# Edits to a Helical Minibinder against an NAD-Binding Protein from Microbacterium

## Sequences and Binding Site

Target, an NAD-binding protein from Microbacterium (possibly one domain of it): MEGLGPVLDALAAPGGVEVIGTDPADAQTVKLLSNLLWFGQVIAVTEALLLGRAMGLEPATLRALLATRAGSSVVLERDYEAVLRGDYMASFSLDRVIEQLATASALATELHVPFELSTLVEKTHRAAREAFGPIAGELLAARLLEERDGRALRA

Starting design, a 92-residue minibinder: SDEEKAEKQLRALQEVLEGVEKSPTLEGQLRLAEIALDFAEEDIEEIEKLMEKYEKEGNTKVYERLKELKEQHEEIKKQFEEKIAELKAKLN

Co-folded model of the target and the binder:
């Protein structure tokens, strides 16, 4: 039971759906799904700012414009300023990002849930892990995309 | 809260006004300023709807705060209009 983490263990238990709704495994499930969104938003925000820069819009100013609008997110509003300072954070490793994405992917496969976007999200974070090694840096997928574009978003 | 959202929107527009010249071309600066002007207009319309809501509810404190924020959004709208005119003159 330990190889798949607490969320998979809860789903594998008899009555798994109800267990998700009423106990500590439910909190872990919600945390996994929240992180899934966060991991995807890093990719989406990075692509938006890289595209805006290619169109002549300065990234920090574009971030500020978008941060209070319909397409915003906690990543765009709060956390992405780190990338614009050249700080890819260090409290969460790429290996742990990948582990959580793999857990979510396994659940999607088991439960027959469409997972096309998140599969691409996982691929991108795995490519960052390959490029930068086993280091802490939960925003390093942004660095990967910056390098593929040819220049960091930081001023 | 509604007034906190309006406050964040105003601060974002102020940051954009201060940073618009960081874009490397006059065309990029103009584009950002025009987008920010549109957002300021949208903010003013949303604040007006919220003011009507809170007036009907009798919440004078929030109504007066929103009115103050509306006036600040109108001022920054004017500043963006002036920036746009300046940039268009430079592009001619």
């Amino acid at each position: 039971m330990e190889g798949l983490g607490p969320v998979l263990d809860a789903l594998a238990a008899p009555g798994g759906v109800e267990v998700i709704g009423t106990d500590p495994a439910d909190a872990q499930t919600v945390k996994l799904l929240s992180n899934l969104l966060w991991f995807g938003q890093v990719i989406a925000v990075t692509e938006a700012l890289l595209l805006g820069r290619a169109m002549g819009l300065e990234p920090a100013t574009l971030r500020a414009l978008l941060a209070t609008r319909a397409g915003s997110s906690v990543v765009l509003e709060r956390d992405y300023e780190a990338v614009l300072r050249g700080d890819y954070m260090a409290s969460f490793s790429l290996d742990r990002v990948i582990e959580q994405l793999a857990t979510a992917s396994a659940l999607a496969t088991e439960l027959h849930v469409p997972f096309e976007l998140s599969t691409l999200v996982e691929k991108t974070h795995r490519a960052a892990r390959e490029a930068f090694g086993p280091i802490a840096g939960e925003l390093l997928a942004a660095r990967l995309l910056e390098e593929r574009d040819g220049r960091a978003l930081r001023a | 809260s509604d007034e906190e959202k309006a406050e964040k929107q105003l601060r974002a527009l102020q940051e954009v006004l201060e940073g618009v010249e960081k874009s490397p071309t006059l065309e990029g600066q103009l584009r950002l300023a025009e987008i920010a002007l549109d957002f300021a207009e949208e903010d003013i319309e949303e604040i007006e709807k919220l003011m009507e809501k809170y007036e009907k509810e009798g919440n004078t404190k929030v109504y007066e705060r929103l009115k103050e924020l509306k006036e600040q959004h109108e001022e920054i709208k004017k500043q963006f209009e002036e920036k746009i005119a300046e940039l268009k003159a430079k592009l001619n």

The site on the target runs from Met55 to Arg69, with Glu77 at its edge. It combines a greasy patch (Leu57, Leu62, Ala64, Leu65) with polar and charged residues (Glu58, Thr61, Arg69, Glu77). In the starting design, helix 1 and helix 2 of the binder covered this surface. Binder Val16, Leu32, Ile35 and Phe39 packed around target Leu65 and its neighbors, while binder Lys8 and Asp43 formed salt bridges with target Glu77 and Arg69.

All structures and outcomes were computed: each effect was read from how a structure prediction model scored the interface, and none was tested by experiment. Each mutant was compared with the reference, the best design up to that point.

## The Interhelical Loop and the Face of Helix 2

After Ser23→Ala, the binder was predicted to show a loss in affinity relative to the reference. Ser23, in the loop after helix 1, had used its side chain to hydrogen-bond to the backbone of target Glu58. Alanine has no group for that bond, which probably contributed to the loss, and the model no longer placed the binder with confidence. Ser23 was kept.

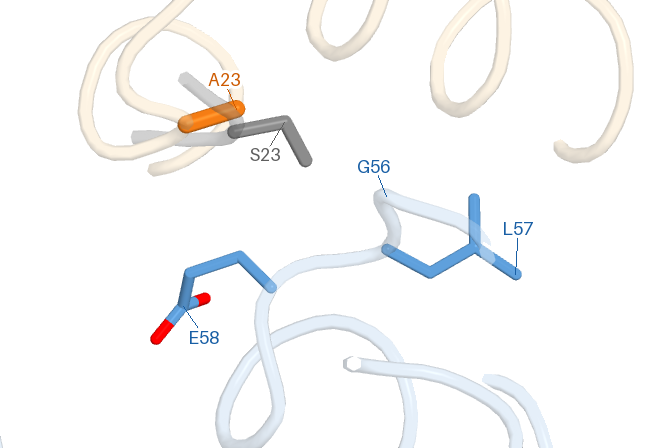
Ser23→Ala on the binder, with the old side chain in gray, the new one in orange and target residues Gly56, Leu57 and Glu58 in blue. Here and below, any dashes link polar atoms that lie close in one sampled model; some don't hold up in repeat predictions, and the text doesn't count them.

Predicted engagement of the target by the Asp43→Trp variant waned sharply. Asp43, on helix 2, had formed a salt bridge with target Arg69. Tryptophan is large and uncharged, so it could not replace that charge pairing, a likely reason for the drop. The mutant had no reliably modelled pose, and the reference was unchanged.

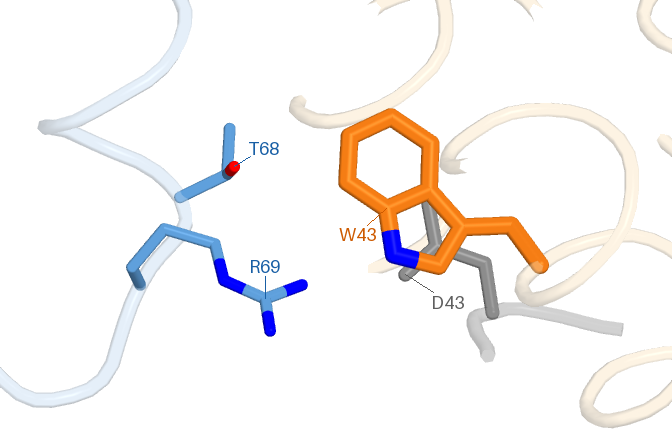
Asp43→Trp on the binder, shown with target residues Thr68 and Arg69.

With Leu32→Met, the overall complex was predicted to be more tightly bound. Leu32, on helix 2, had packed against target Leu57 and Thr61. Methionine kept both contacts and added target Leu62. Its longer, flexible and still hydrophobic side chain may explain the wider reach. Met32 was carried forward into the new reference.

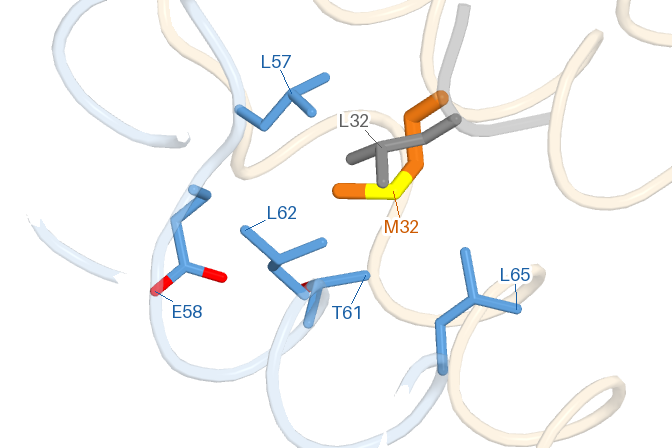
Leu32→Met on the binder, shown with target residues Leu57, Glu58, Thr61, Leu62 and Leu65.

## Helix 1 beside Glu58, Thr61 and Leu65

Our model suggested that Lys22→Leu hindered recognition of the target. Lys22, on helix 1, had packed against target Glu58, and leucine still did. It lacked the positive charge that suits an acidic neighbor, however, which may account for the result. Two contacts with target Thr61 also vanished: packing by binder Val16 and a hydrogen bond from the backbone of binder Gly19. Lys22 stayed.

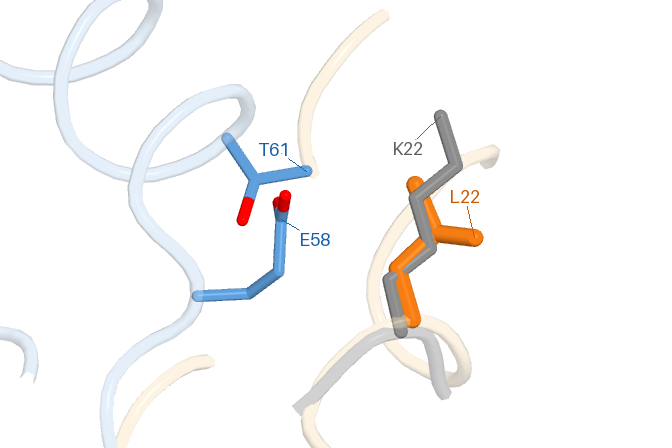
Lys22→Leu on the binder, shown with target residues Glu58 and Thr61.

After Val16→Ile, the binder was predicted to show a large loss in affinity relative to the reference. Val16, on helix 1, had packed against target Thr61 and Leu65. Isoleucine is equally greasy but slightly bulkier, and the model could not settle on a pose for the mutant. The space here may be too tight for the extra bulk. Val16 was retained.

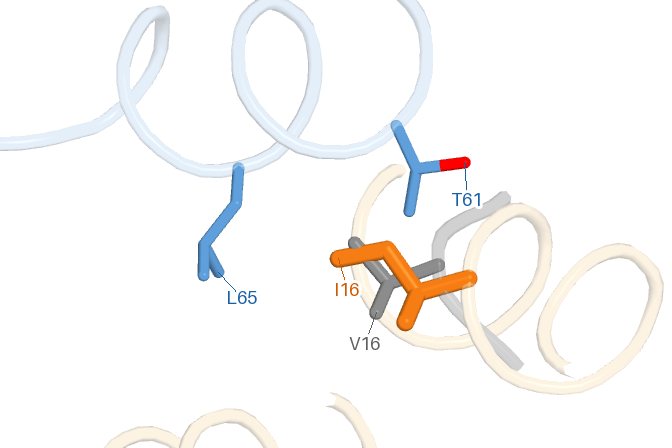
Val16→Ile on the binder, shown with target residues Thr61 and Leu65.

## The Surroundings of Leu65 and Arg69

Predicted engagement of the target by the Ala36→Leu variant waned. Ala36, on helix 2, had only grazed target Leu65, whereas leucine packed firmly on it. Elsewhere, binder Glu15 lost its packing on target Ala64, Ser23 its hydrogen bond to the backbone of Glu58, and Met32 its contact with Leu62. The added bulk probably cost more than it gained, and Ala36 remained.

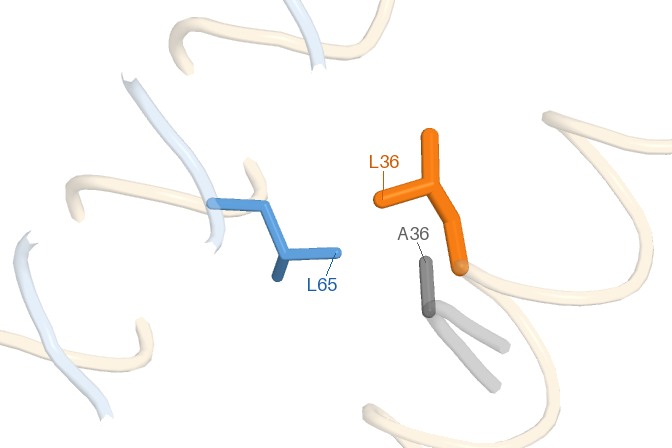
Ala36→Leu on the binder, shown with target residue Leu65.

With Lys5→Arg + Leu13→Phe, the overall complex was predicted to be more tightly bound. Both residues lie on helix 1. Position 5 had no steady target contact before or after, and position 13 stayed at the fringe of target Leu65 and Arg69. The recorded gain lay elsewhere, in a salt bridge between binder Glu42 and target Arg69. The contacts do not show which edit helped. Both entered the new reference.

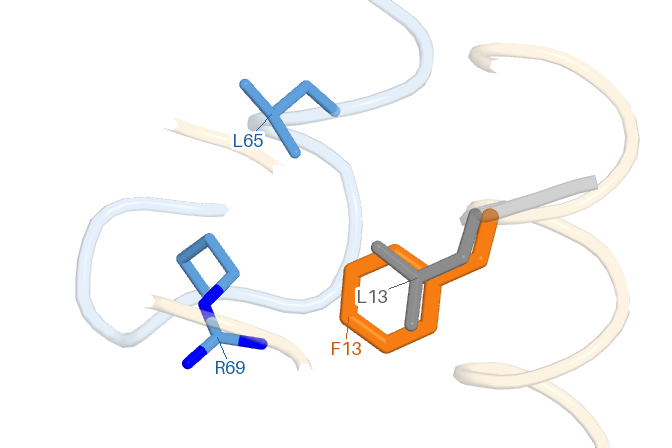
Leu13→Phe on the binder, shown with target residues Leu65 and Arg69.

## Helix 1 Revisited near Thr61 and Glu58

Our model suggested that Gly19→Asn + Asn92→Ala strongly hindered recognition of the target. Gly19 had made its backbone hydrogen bond to target Thr61; asparagine there only skimmed that residue. Position 92, at the binder's end, touched nothing on the target in either form. Binder Phe13 gained packing on target Leu65, but Val16 lost Ala64. Bulk at position 19 was a plausible cause, though this pair could not prove it. Neither edit was kept.

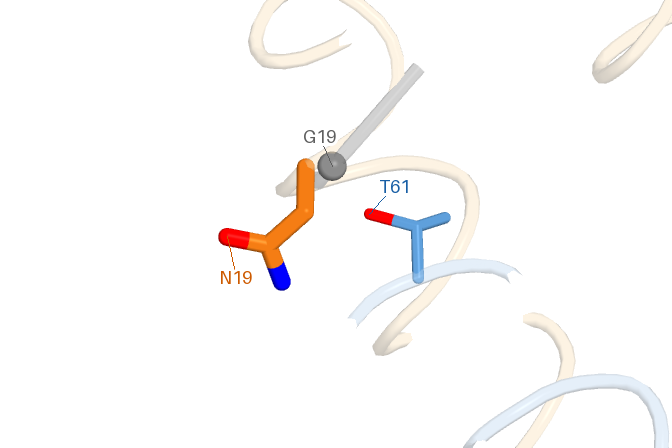
Gly19→Asn on the binder, shown with target residue Thr61.

After Lys22→Leu, now tried on the updated reference, the binder was predicted to show a large loss in affinity. Leucine again packed on target Glu58 without lysine's charge, and the same two contacts with target Thr61 disappeared. The salt bridge from binder Glu42 to target Arg69 went too. New packing by binder Phe13 on Leu65 and Ile35 on Leu57 did not compensate. The reference kept Lys22.

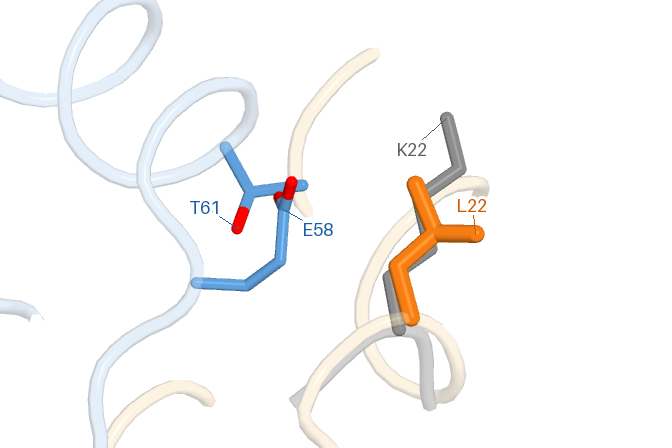
Lys22→Leu on the binder in the updated reference, shown with target residues Glu58 and Thr61.

## Helix 3 and the Arg69 End of Helix 2

Predicted engagement of the target by the Leu66→Phe variant persisted essentially unchanged. Residue 66 sits on helix 3 and made no steady contact with the target as either leucine or phenylalanine. Its distance from the interface fits the neutral result. The edit was not adopted.

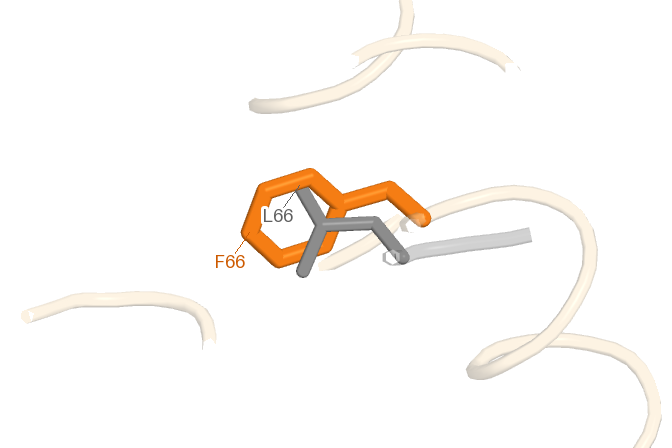
Leu66→Phe on helix 3 of the binder, with no target residue close enough to be drawn.

With Phe39→Asp, the overall complex was predicted to be far more loosely bound. Phe39, on helix 2, had packed against target Leu65 and Arg69. Aspartate still touched Leu65 and formed a salt bridge with Arg69, but the one from binder Asp43 was lost, as was Arg31's packing on target Leu57. Binder Gln9 gained contact with Thr68. A small charged group is probably a poor substitute for an aromatic ring beside Leu65. Phe39 stayed.

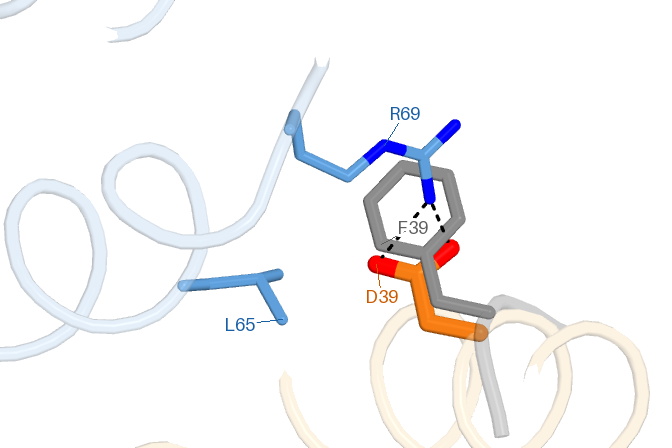
Phe39→Asp on the binder, shown with target residues Leu65 and Arg69.

## Close Packing around the Loop

Our model suggested that Gly19→Asn, this time alone, strongly hindered recognition of the target. The backbone hydrogen bond to target Thr61 was again lost, along with Val16's packing on Ala64 and Ser23's hydrogen bond to the backbone of Glu58. Phe13 again gained Leu65. This single edit was therefore enough for a large predicted loss, probably because asparagine brings a side chain where glycine has none. Gly19 was kept.

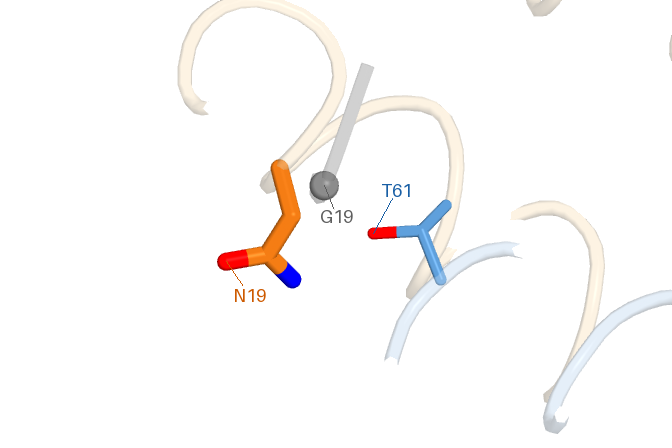
Gly19→Asn alone on the binder, shown with target residue Thr61.

After Pro24→Val + Ala36→Gly, the binder was predicted to show a large loss in affinity relative to the reference. Loop residue Pro24 had brushed target Gly56 and Ala36 had brushed Leu65; both light contacts ended. Binder Arg31 also lost its packing on Leu57, while Gln9 gained Thr68. Both replacements allow a more flexible backbone, which may have mattered, but the two effects cannot be separated. Both original residues stayed.

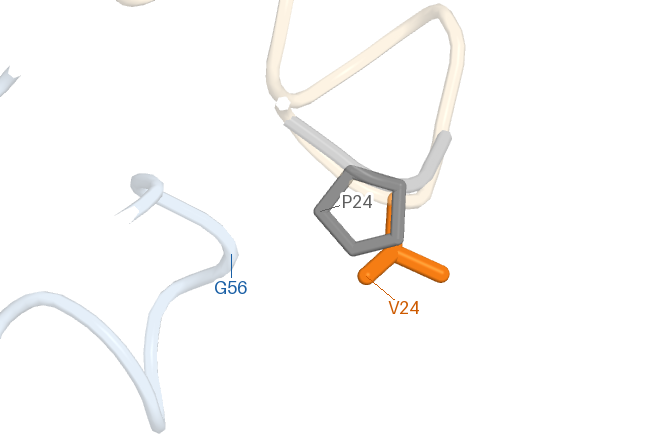
Pro24→Val on the binder, shown with target residue Gly56.

Predicted engagement of the target by the Gly28→Gln variant waned sharply. Gly28, on helix 2, had lain close to target Gly56 and Leu57. Glutamine packed on Gly56, yet binder Ser23 lost its hydrogen bond to the backbone of Glu58 and Glu42 its salt bridge with Arg69. A long side chain was probably too large for this close approach. Gly28 was retained.

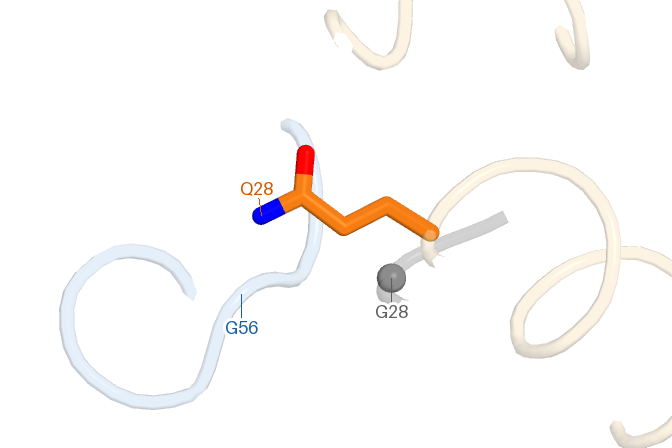
Gly28→Gln on the binder, shown with target residue Gly56.

With Val20→Ser, the overall complex was predicted to be more loosely bound. Val20, on helix 1, had barely reached target Thr61, and serine did not reach it. Binder Val16 lost Thr61 and Ala64, and Gly19 lost its backbone hydrogen bond, despite new packing by Phe13 on Leu65 and Ile35 on Leu57. Swapping a greasy side chain for a smaller polar one may have unsettled this stretch. Val20 remained.

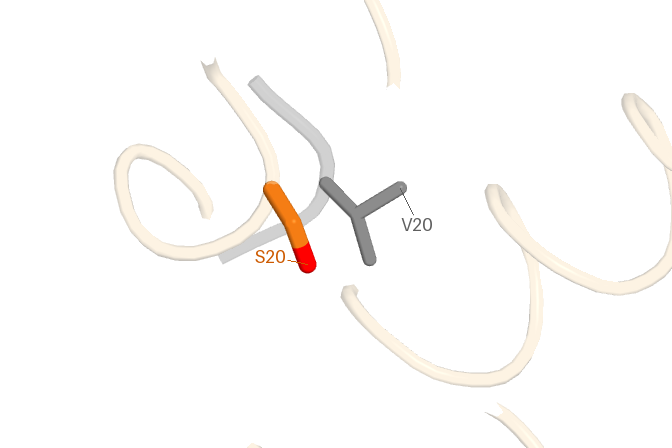
Val20→Ser on the binder, with no target residue close enough to be drawn.

## The Center of Helix 2

Our model suggested that Ile35→Phe enhanced recognition of the target. Ile35 had packed on target Leu65, and phenylalanine continued to do so. Binder Gln9 gained packing on Thr68, and Met32 gained Leu65. The larger aromatic surface probably suits this greasy patch. Phe35 joined the reference.

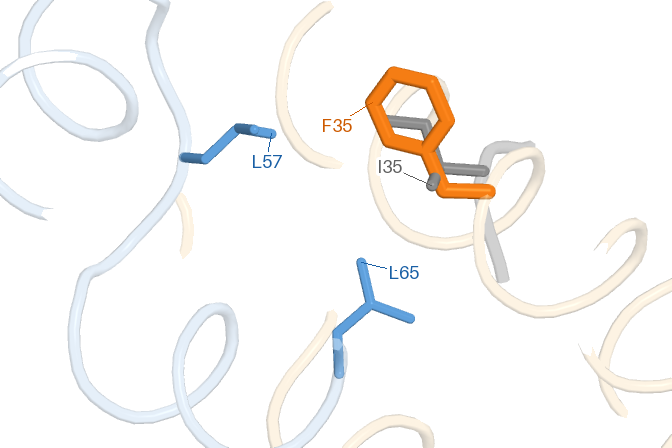
Ile35→Phe on the binder, shown with target residues Leu57 and Leu65.

After Met32→Asp + Ala36→Leu, the binder was predicted to show a large loss in affinity relative to the reference. Met32 had packed against target Leu57, Thr61, Leu62 and Leu65, and Ala36 had lightly touched Leu65. The mutant had no dependable pose. A charged aspartate among three leucines is a likely problem, although the contribution of each edit remains unresolved. Neither was adopted.

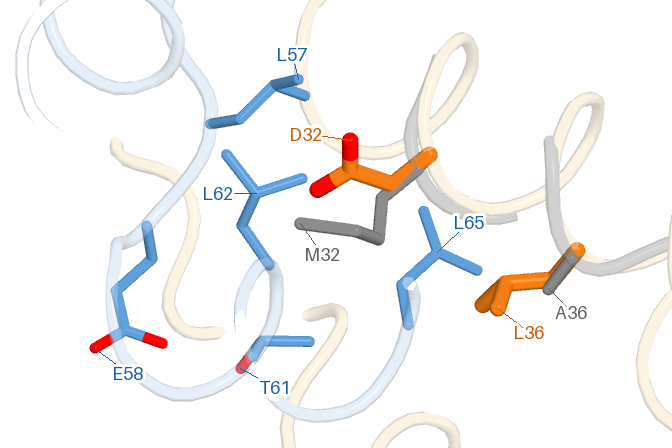
Met32→Asp + Ala36→Leu, laid onto the earlier design's pose, with target residues Leu57, Glu58, Thr61, Leu62 and Leu65.

## The Final Design

The best design overall was the reference carrying Lys5→Arg, Leu13→Phe, Leu32→Met and Ile35→Phe. Its predicted affinity was far better than that of the starting design, and its interface was modelled with confidence.

Final design: SDEERAEKQLRAFQEVLEGVEKSPTLEGQLRMAEFALDFAEEDIEEIEKLMEKYEKEGNTKVYERLKELKEQHEEIKKQFEEKIAELKAKLN

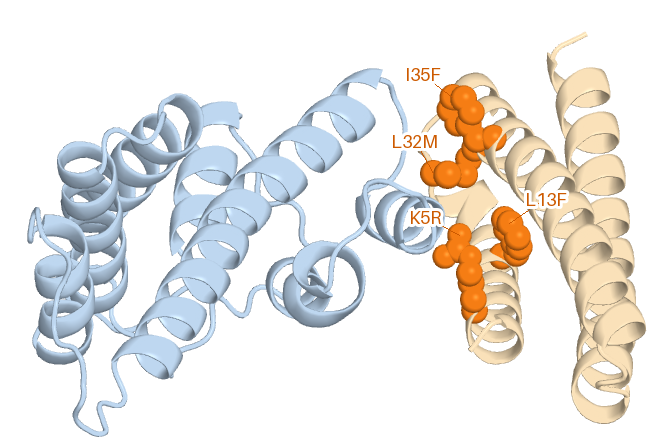
The whole final complex, with the target in pale blue, the binder in pale orange and the side chains that differ from the start as orange spheres.

## What This Target Wants from a Binder

The predictions favor a hydrophobic center on helix 2. Position 32 did best with methionine, which spans target Leu57, Thr61, Leu62 and Leu65, and position 35 with phenylalanine against Leu65. Phenylalanine was also preferred to aspartate at position 39. Around this center, acidic residues at binder positions 42 and 43 pair with target Arg69, and Lys8 pairs with Glu77, though Lys8 and Glu42 were never varied.

On helix 1, the predictions favor lysine at position 22 beside target Glu58, valine at 16, and glycine at 19, whose backbone bonds to Thr61. Serine at 23 suits the backbone of Glu58, and glycine at 28 allows close approach. Alanine at 36 beat leucine when tested alone; the case against glycine there is less certain, because it was tried only alongside Pro24→Val.

The main things to avoid are extra bulk at the tightly packed positions 16, 19, 28 and 36, and loss of the matching charge at 22 or 43. Putting a charge into the greasy center also looks unwise, with the caveat that Met32→Asp was never tested alone. New contacts did not guarantee a better prediction: several mutants gained packing while losing hydrogen bonds or salt bridges elsewhere.